Side-chain swaps in a nanobody against a DUF1653 domain-containing protein

The surface this nanobody covers on its target, a DUF1653 domain-containing protein from Bacillota, is made mostly of beta strands and the loops beside them. It mixes hydrophobic, polar and charged side chains. All structures and binding outcomes here are computed predictions, not measurements.

Target sequence: MADMINGREIFAPGTKVQHFKREINSEGNMYLYEIVGLAHHSETDETLMVYRALYGEGKMCARPIEMFMSEVDHEKYPQIRQKYRFEAVKDY

Starting nanobody: QLQLVESGGGLVQAGGSLRLSCTASGSALLQGWFRQGPGKEREFVAVIFVLDGRTYYVDSVKGRFTISRDNAKNTLYLQMNSLKSEDTAVYYCAAIGEENPEHQYWGKGTRVTVSS

This is the structural model for those sequences.
């Protein structure tokens, strides 16, 4: 049983991912994150992806799963090559 | 606004145990613990998802630390066993609230010192 959003498998806990802004600033671990898991917002029934930064203070964040799994807005960011806002990293 | 108050820190010998508590003033999607050792950056320790109780730990504490909640008291716990000098740090309670899930709240921290 696979969970899918936008034709993509949802990242499993422990997966390392990069945000598309890492193409602009890749110093150290900038814009690298680890997937923590899915949260369910009890009042809105919304599913949120929880992830943590691998840089700075290592803060956690939760964002709507559809936004997390979505494509980069290339009209706003024409210089970005990454297709998706977050993509799995091969070697972390 | 979500307020977090930690307690239970102290001085303990290596190999010993300590239990930290954190009382929250509101609803959270998840709660967790971070720590900052001397001269180090703050690092993730553990998290628990409030609704279903799933947990996730950093590798260095797996098998030694247990995160849990008392839902009736809205209180988060960290049971720390087999403590090592490397566990010396200020431990921070953290939470992501339901109303602003892009924002992580912090407690003031509680100091744990592990003497060898």
């Amino acid at each position: 049983m696979a969970d899918m959003i936008n034709g993509r498998e949802i990242f499993a806990p422990g997966t390392k991912v990069q945000h598309f802004k890492r193409e602009i600033n890749s110093e150290g671990n900038m814009y690298l994150y680890e997937i923590v898991g899915l949260a369910h917002h009890s009042e809105t029934d919304e599913t949120l992806m929880v992830y943590r930064a691998l840089y700075g203070e290592g803060k956690m964040c939760a964002r709507p799963i559809e936004m997390f799994m979505s494509e980069v807005d290339h009209e706003k960011y024409p210089q970005i090559r990454q297709k998706y806002r977050f993509e799995a990293v091969k070697d972390y | 606004q979500l307020q977090l108050v930690e307690s239970g820190g102290g001085l303990v010998q290596a190999g010993g145990s300590l239990r930290l508590s954190c009382t929250a003033s509101g609803s959270a999607l998840l709660q967790g613990w971070f720590r900052q050792g001397p001269g180090k950056e703050r690092e993730f320790v553990a998290v628990i998802f409030v609704l279903d109780g799933r947990t996730y730990y950093v590798d260095s504490v797996k098998g030694r630390f247990t995160i849990s909640r008392d839902n009736a008291k809205n209180t988060l716990y960290l049971q720390m066993n087999s403590l090592k000098s490397e566990d010396t740090a200020v431990y921070y309670c953290a939470a992501i609230g339901e109303e602003n899930p892009e924002h992580q709240y912090w407690g003031k921290g509680t100091r744990v010192t592990v003497s060898s």

Residues are numbered sequentially along each chain, without an antibody numbering scheme. Each trial makes one or more swaps in the incumbent, the best design so far, and is judged against it.

1. For the L29Y+R54K variant, the predicted strength of binding shrinks sharply. In the incumbent, binder Leu29 in the CDR1 loop grazes target His40, His41 and Leu48, while binder Arg54 in CDR2 hydrogen-bonds to the backbone of target Leu38. The variant cannot be placed reliably on the target, and neither swap can be blamed alone. The starting design stays.

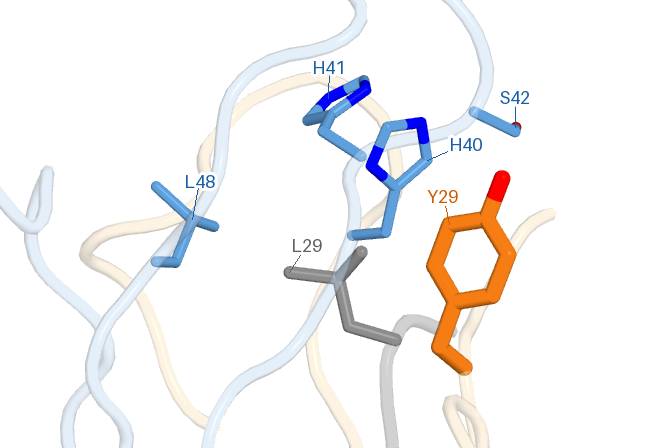
L29Y is laid onto the earlier design's pose near target His40, His41, Ser42 and Leu48, with the old side chain gray, the new one orange and target residues blue. Each close-up shows one of several predicted models, with close polar atoms joined by dashes; the text goes by what most predictions agree on, which may be fewer bonds.

2. It is through E98K that the binder is modified, and its predicted affinity falls steeply. Binder Glu98 in CDR3 rests against target His41, hydrogen-bonds to it through the backbone, and also hydrogen-bonds to target Ser42. With lysine, no dependable binding position emerges. Lysine reverses the charge and cannot accept hydrogen bonds as a carboxylate does, which may contribute. The incumbent stays.

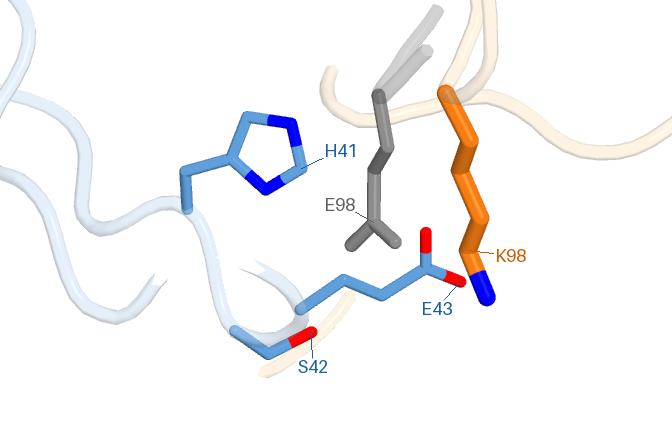
E98K is shown with target His41, Ser42 and Glu43.

3. The L51S+E99A variant is predicted to bind more tightly than the incumbent. Binder Leu51 in CDR2 lies against target His40, whereas serine finds no lasting partner. Binder position 99 in CDR3 has none before or after, and binder Gln104 loses its contact with target Lys59. These contacts do not explain the gain, but both swaps are carried forward.

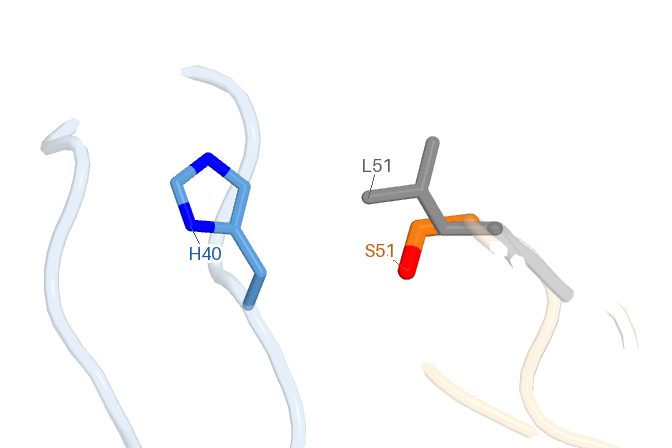
L51S is shown with target His40.

4. Modelled engagement of the target by the I96V variant persists essentially unchanged. Binder Ile96 in CDR3 touches target Met60 and Cys61. Valine, one carbon smaller, keeps only the methionine, while binder Gln104 regains target Lys59. The position seems to tolerate a smaller branched hydrophobe, but the incumbent keeps isoleucine.

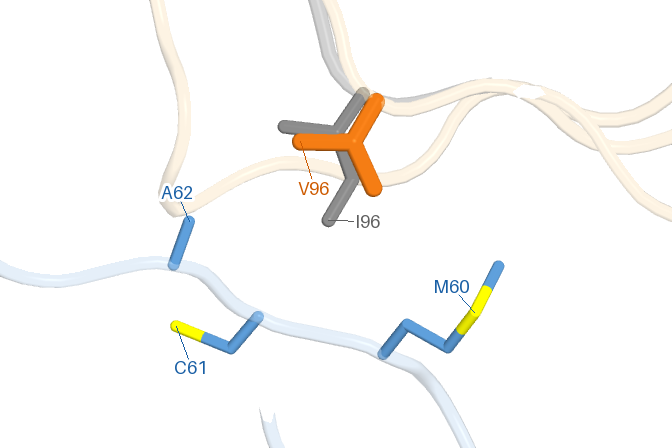
I96V is shown with target Met60, Cys61 and Ala62.

5. After L29F+F49T, predicted binding deteriorates severely. In the incumbent, binder Leu29 leans on target His41, and binder Phe49 in CDR2 spreads across target Val36, Gly37, Leu38, Ala39 and Val50. The variant's placement is uncertain. Threonine probably covers this nonpolar patch poorly, though the larger side chain at binder position 29 may also hurt. Both swaps are dropped.

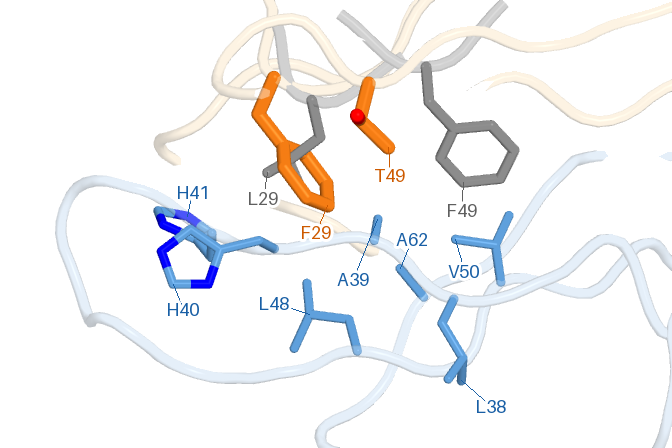
L29F+F49T is shown with target Leu38, Ala39, His41, Leu48 and Val50.

6. For the V47F+E98D variant, the computed strength of binding shrinks greatly. Binder Val47, in the framework, contacts target Met60, and binder Glu98 hydrogen-bonds to target His41 and Ser42, including the serine's backbone. The variant yields no trustworthy complex. Phenylalanine might crowd the methionine, or the shorter aspartate might fall short of the serine, but the effects cannot be separated. The incumbent stays.

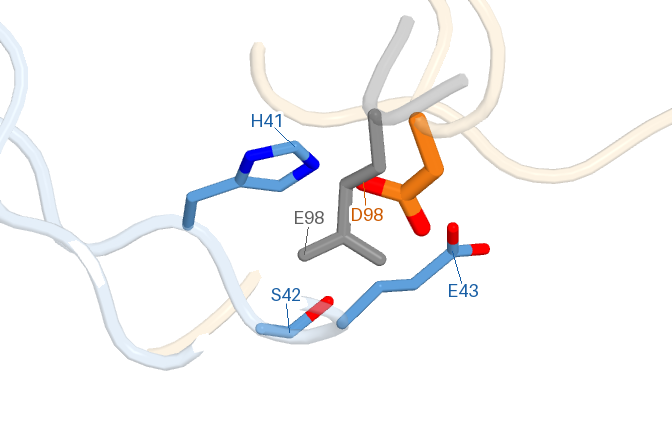
E98D is shown with target His41, Ser42 and Glu43.

7. The binder is modified through L29A+Q31M, and its expected affinity falls a long way. Binder Leu29 touches target His41, while nearby binder Gln31 has no consistent contact with the target. No reliable arrangement is found for the variant. Alanine may remove useful packing, although methionine could also disturb CDR1 from within. Neither swap is kept.

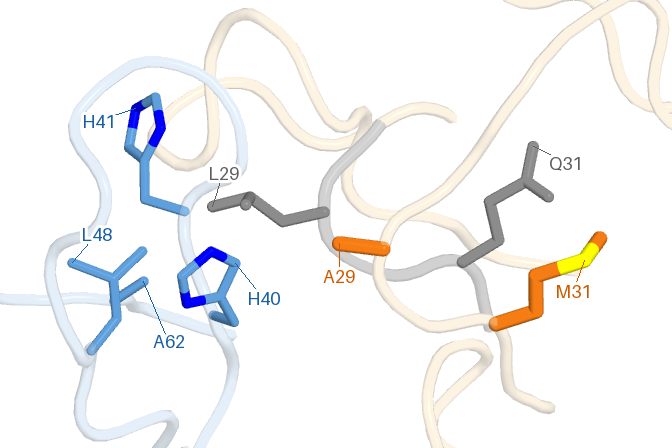
L29A+Q31M is shown with target His40, His41, Leu48 and Ala62.

8. The Q104W variant is predicted to bind far less tightly than the incumbent. Binder Gln104, late in CDR3, lies against target Met60 and hydrogen-bonds to its backbone. The variant cannot be positioned with any certainty. A slender polar side chain plausibly reaches that backbone where a rigid indole ring cannot fit, and glutamine stays.

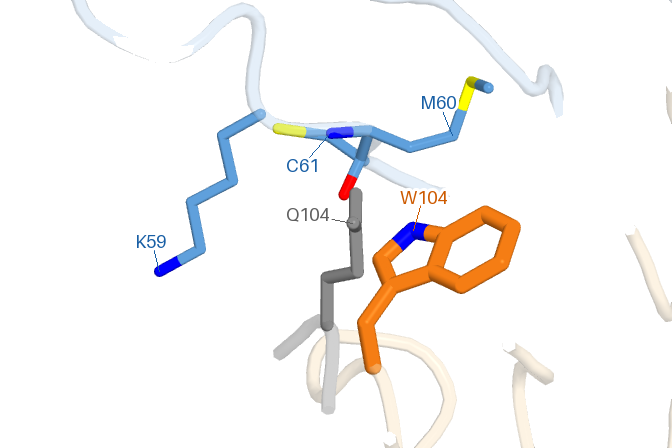
Q104W is shown with target Lys59, Met60 and Cys61.

9. Modelled engagement of the target by the F49L variant wanes drastically. Binder Phe49 covers the target strand from Val36 to Ala39, along with target Val50, and leucine leaves the complex poorly defined. This lone swap suggests that being hydrophobic is not enough here. A broad ring probably suits the shallow surface around target Gly37 and Ala39, and the incumbent keeps it.

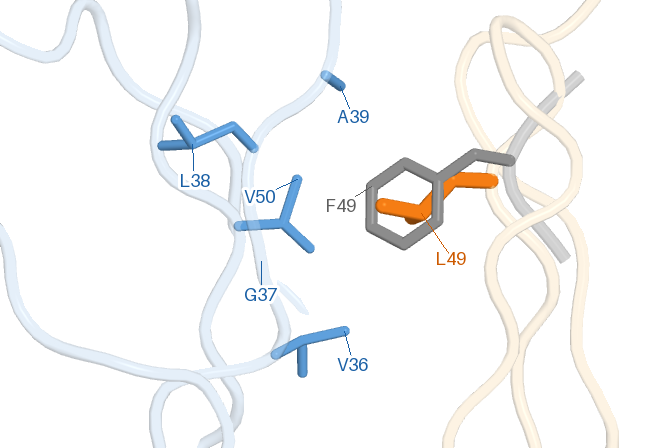
F49L is shown with target Val36, Gly37, Leu38, Ala39 and Val50.

10. After F49T+P101V, predicted binding deteriorates. Binder Thr49 retains only target Ala39 from the patch under the ring. In CDR3, binder Pro101 touches target Leu48 and shares a backbone hydrogen bond with target Ala62, whereas valine merely touches that alanine. Binder Tyr56 shifts from target Glu34 to Gly37 and Leu38, taking over the bond to the Leu38 backbone from binder Arg54. Lost packing probably contributes, though the milder result than in trial 5 suggests that the accompanying swap matters. Both swaps are dropped.

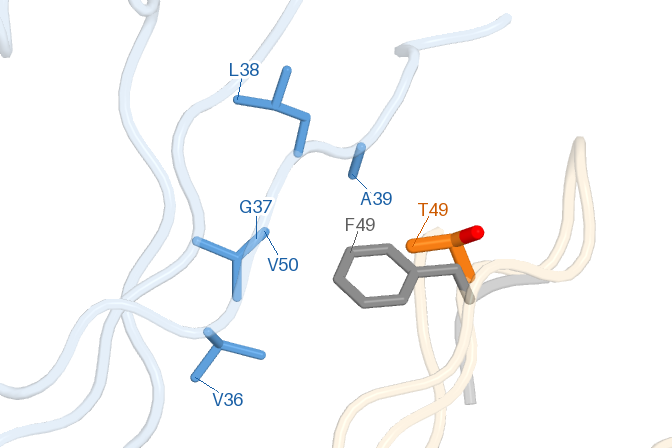
F49T is shown with target Val36, Gly37, Leu38, Ala39 and Val50.

11. For the P101W variant, the predicted strength of binding grows. Binder Trp101 gives up proline's backbone hydrogen bond to target Ala62, but keeps target Leu48 and lies across target Ala62, Arg63 and Pro64. The wider surface buried by the indole probably outweighs the lost bond. This variant becomes the incumbent.

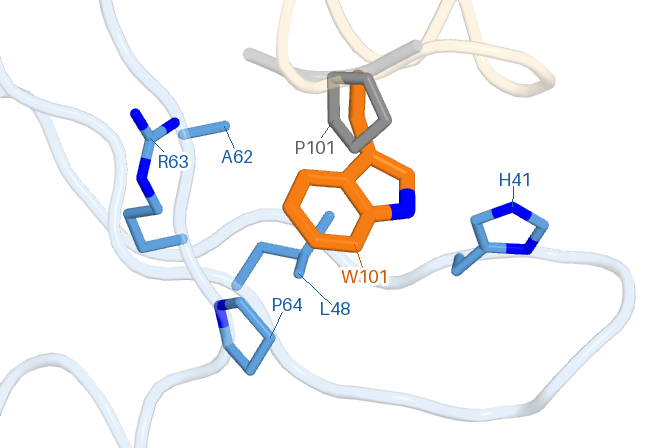
P101W is shown with target His41, Leu48, Ala62, Arg63 and Pro64.

12. It is through L29T+Y56R that the binder is modified, and its computed affinity falls sharply. Binder Leu29 sits against target His41 and Leu48. Binder Tyr56, at the edge of CDR2, contacts target Pro13, Glu34 and Val36 and hydrogen-bonds to the glutamate. Arginine could in principle pair with that acid, yet no credible complex emerges. Either swap may sacrifice nonpolar packing, and neither is kept.

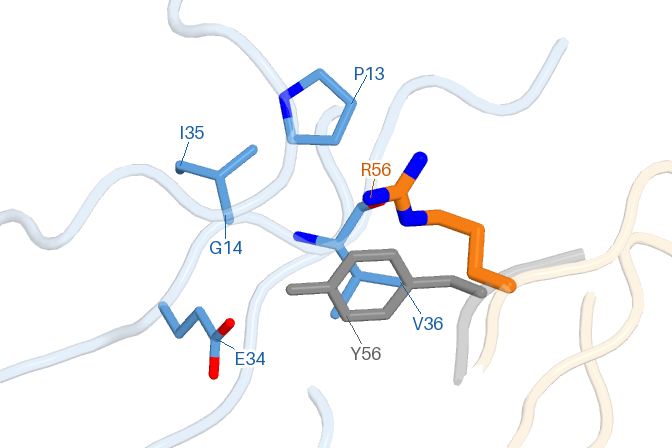
Y56R is shown with target Pro13, Gly14, Glu34, Ile35 and Val36.

13. The Y56W+E98R variant is predicted to bind less tightly than the incumbent. Binder Trp56 touches target Pro13 and Gly14 but loses target Glu34 and Val36. Binder Arg98 keeps the backbone bond to target His41 and trades the bonds to target Ser42 for a salt bridge with target Glu43. Binder Trp106 also gains a hydrogen bond to target Glu57. The new interactions apparently fail to repay those lost, and the incumbent stays.

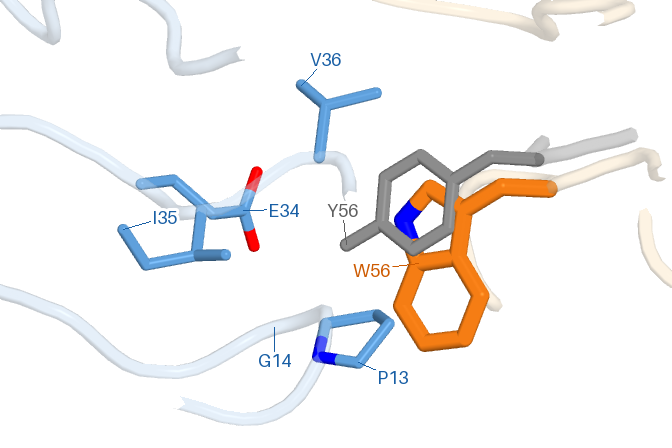
Y56W is shown with target Pro13, Gly14, Glu34, Ile35 and Val36.

14. Modelled engagement of the target by the W101Q+E102D variant wanes greatly. Binder Gln101 hydrogen-bonds to target His41 but gives up all of tryptophan's packing. Binder Asp102 forms a salt bridge with target Arg63, which glutamate only brushes. Meanwhile binder Glu98 loses its bond to the backbone of target Ser42 and approaches the like charge of target Glu43. Losing the indole is a plausible cause, though it is not isolated here. Both swaps are dropped.

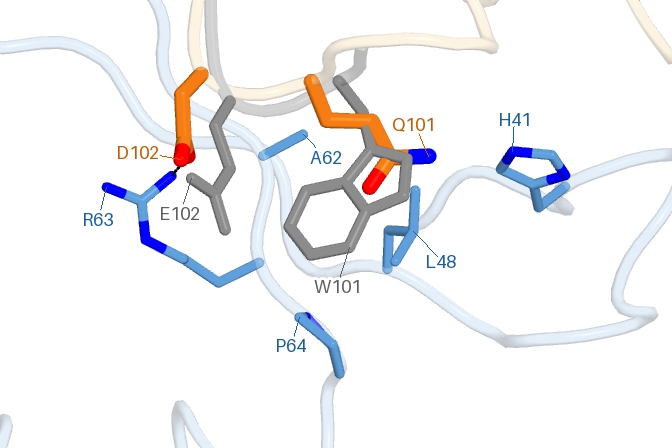
W101Q+E102D is shown with target His41, Leu48, Ala62, Arg63 and Pro64.

15. After E98L+Q104E, predicted binding deteriorates. Binder Leu98 keeps the backbone bond to target His41 and touches target His41 and Glu43, but no longer bonds to target Ser42. Binder Glu104 preserves glutamine's contacts with target Met60, and binder Leu29 gains target Ala39. The lost serine bonds seem the likelier cause, although the new charge at binder position 104 may also matter. The incumbent stays.

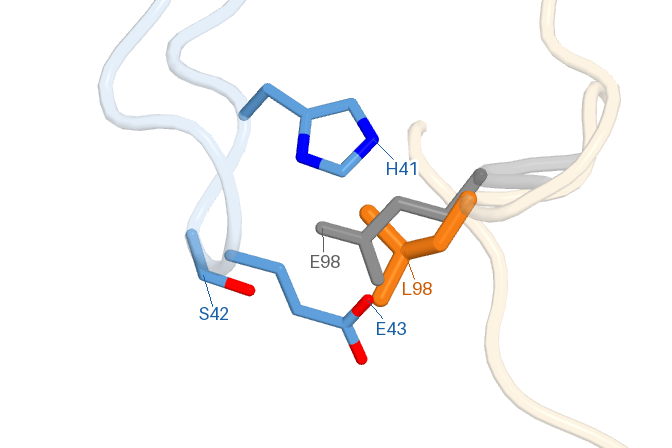
E98L is shown with target His41, Ser42 and Glu43.

16. For the E98A variant, the expected strength of binding shrinks. Binder Ala98 still makes the backbone bond to target His41, but loses the packing against it and the bonds to target Ser42. Trimming the side chain in isolation suggests that glutamate contributes beyond its backbone, so the incumbent keeps it. The larger loss with lysine in trial 2 probably involves more than these missing contacts.

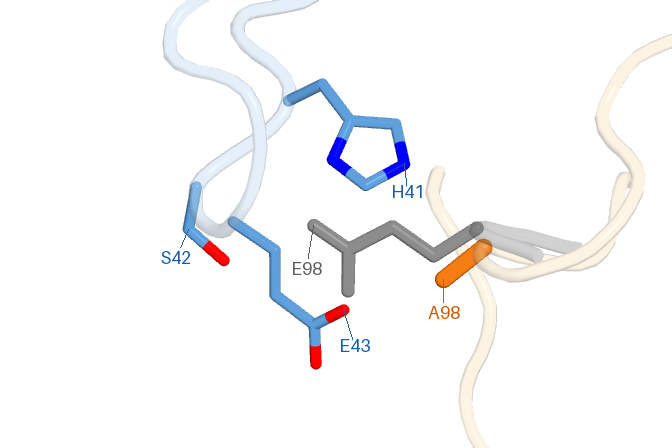
E98A is shown with target His41, Ser42 and Glu43.

17. The binder is modified through L29I, and its predicted affinity falls. Binder Leu29 nestles against target His41 and Leu48, whereas isoleucine only skims these and target Ala39. A new contact between binder Trp101 and target His41 does not compensate. Leucine and isoleucine are isomers, so branching nearer the backbone probably spoils the fit. Leucine stays.

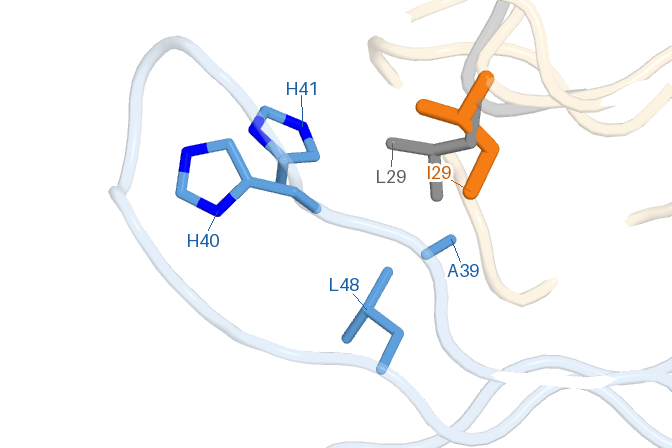
L29I is shown with target Ala39, His40, His41 and Leu48.

18. The L30V variant is predicted to bind more tightly than the incumbent. Binder Val30 in CDR1 meets target Val50 and Met60 just as leucine does, and binder Phe34 loses contact with target Gly58. The smaller side chain may settle more easily against this hydrophobic pair, but the contacts alone do not account for the gain. The swap is carried forward.

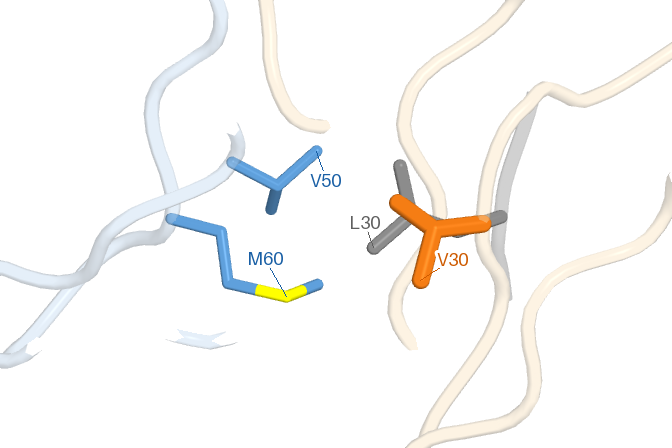
L30V is shown with target Val50 and Met60.

19. Modelled engagement of the target by the S51Y+R54S variant intensifies. Binder Tyr51 rests against target His40, which serine scarcely reaches. Binder Ser54 gives up arginine's bond to the backbone of target Leu38 and has no lasting partner. Contact between the tyrosine and histidine rings may outweigh that loss, though neither swap is tested alone. Both are kept.

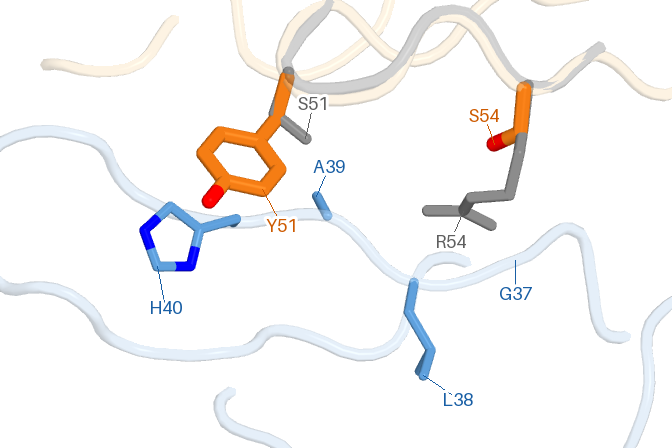
S51Y+R54S is shown with target Gly37, Leu38, Ala39 and His40.

The best design overall comes from trial 19 and differs from the start by L30V+L51Y+R54S+E99A+P101W. It is predicted to bind far better than the starting nanobody, and its interface is modelled with confidence.

Final sequence: QLQLVESGGGLVQAGGSLRLSCTASGSALVQGWFRQGPGKEREFVAVIFVYDGSTYYVDSVKGRFTISRDNAKNTLYLQMNSLKSEDTAVYYCAAIGEANWEHQYWGKGTRVTVSS

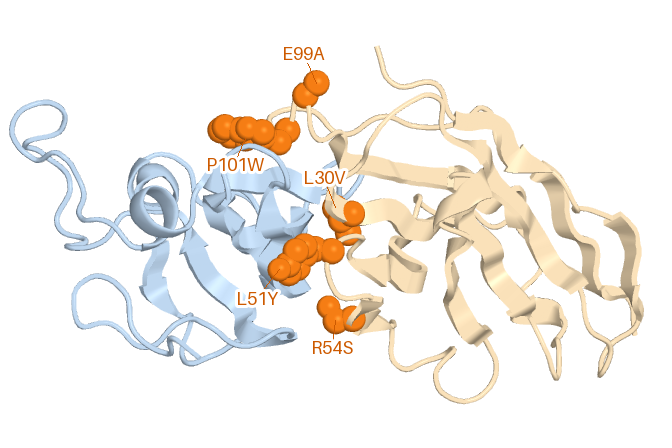
The whole final complex is shown with the target pale blue, the binder pale orange and the side chains that differ from the start as orange spheres.

The predictions favor a binder that covers this target's strands with well-fitted aromatic side chains. The clearest cases are binder Phe49, over target Val36 to Ala39 and Val50, and binder Trp101, over target Leu48, Ala62 and Pro64. Binder Tyr51 against target His40 and binder Tyr56 bonded to target Glu34 fit the same picture, though their evidence comes only from paired swaps.

Among the aliphatic residues, the predictions favor leucine at binder position 29 and valine at 30, and accept isoleucine or valine at 96. Binder Val30, Phe34, Val47 and Ile96 together form a hydrophobic cluster around target Met60. The favored polar anchors are binder Glu98, bonded to target His41 and Ser42, and binder Gln104, bonded to the backbone of target Met60.

On the binder, the predictions argue against removing the rings at 49 or 101, reshaping Leu29, replacing Glu98 or putting tryptophan at 104. They also argue against trading established packing and hydrogen bonds for a salt bridge to target Glu43 or Arg63, since the variants that do so are expected to bind more weakly.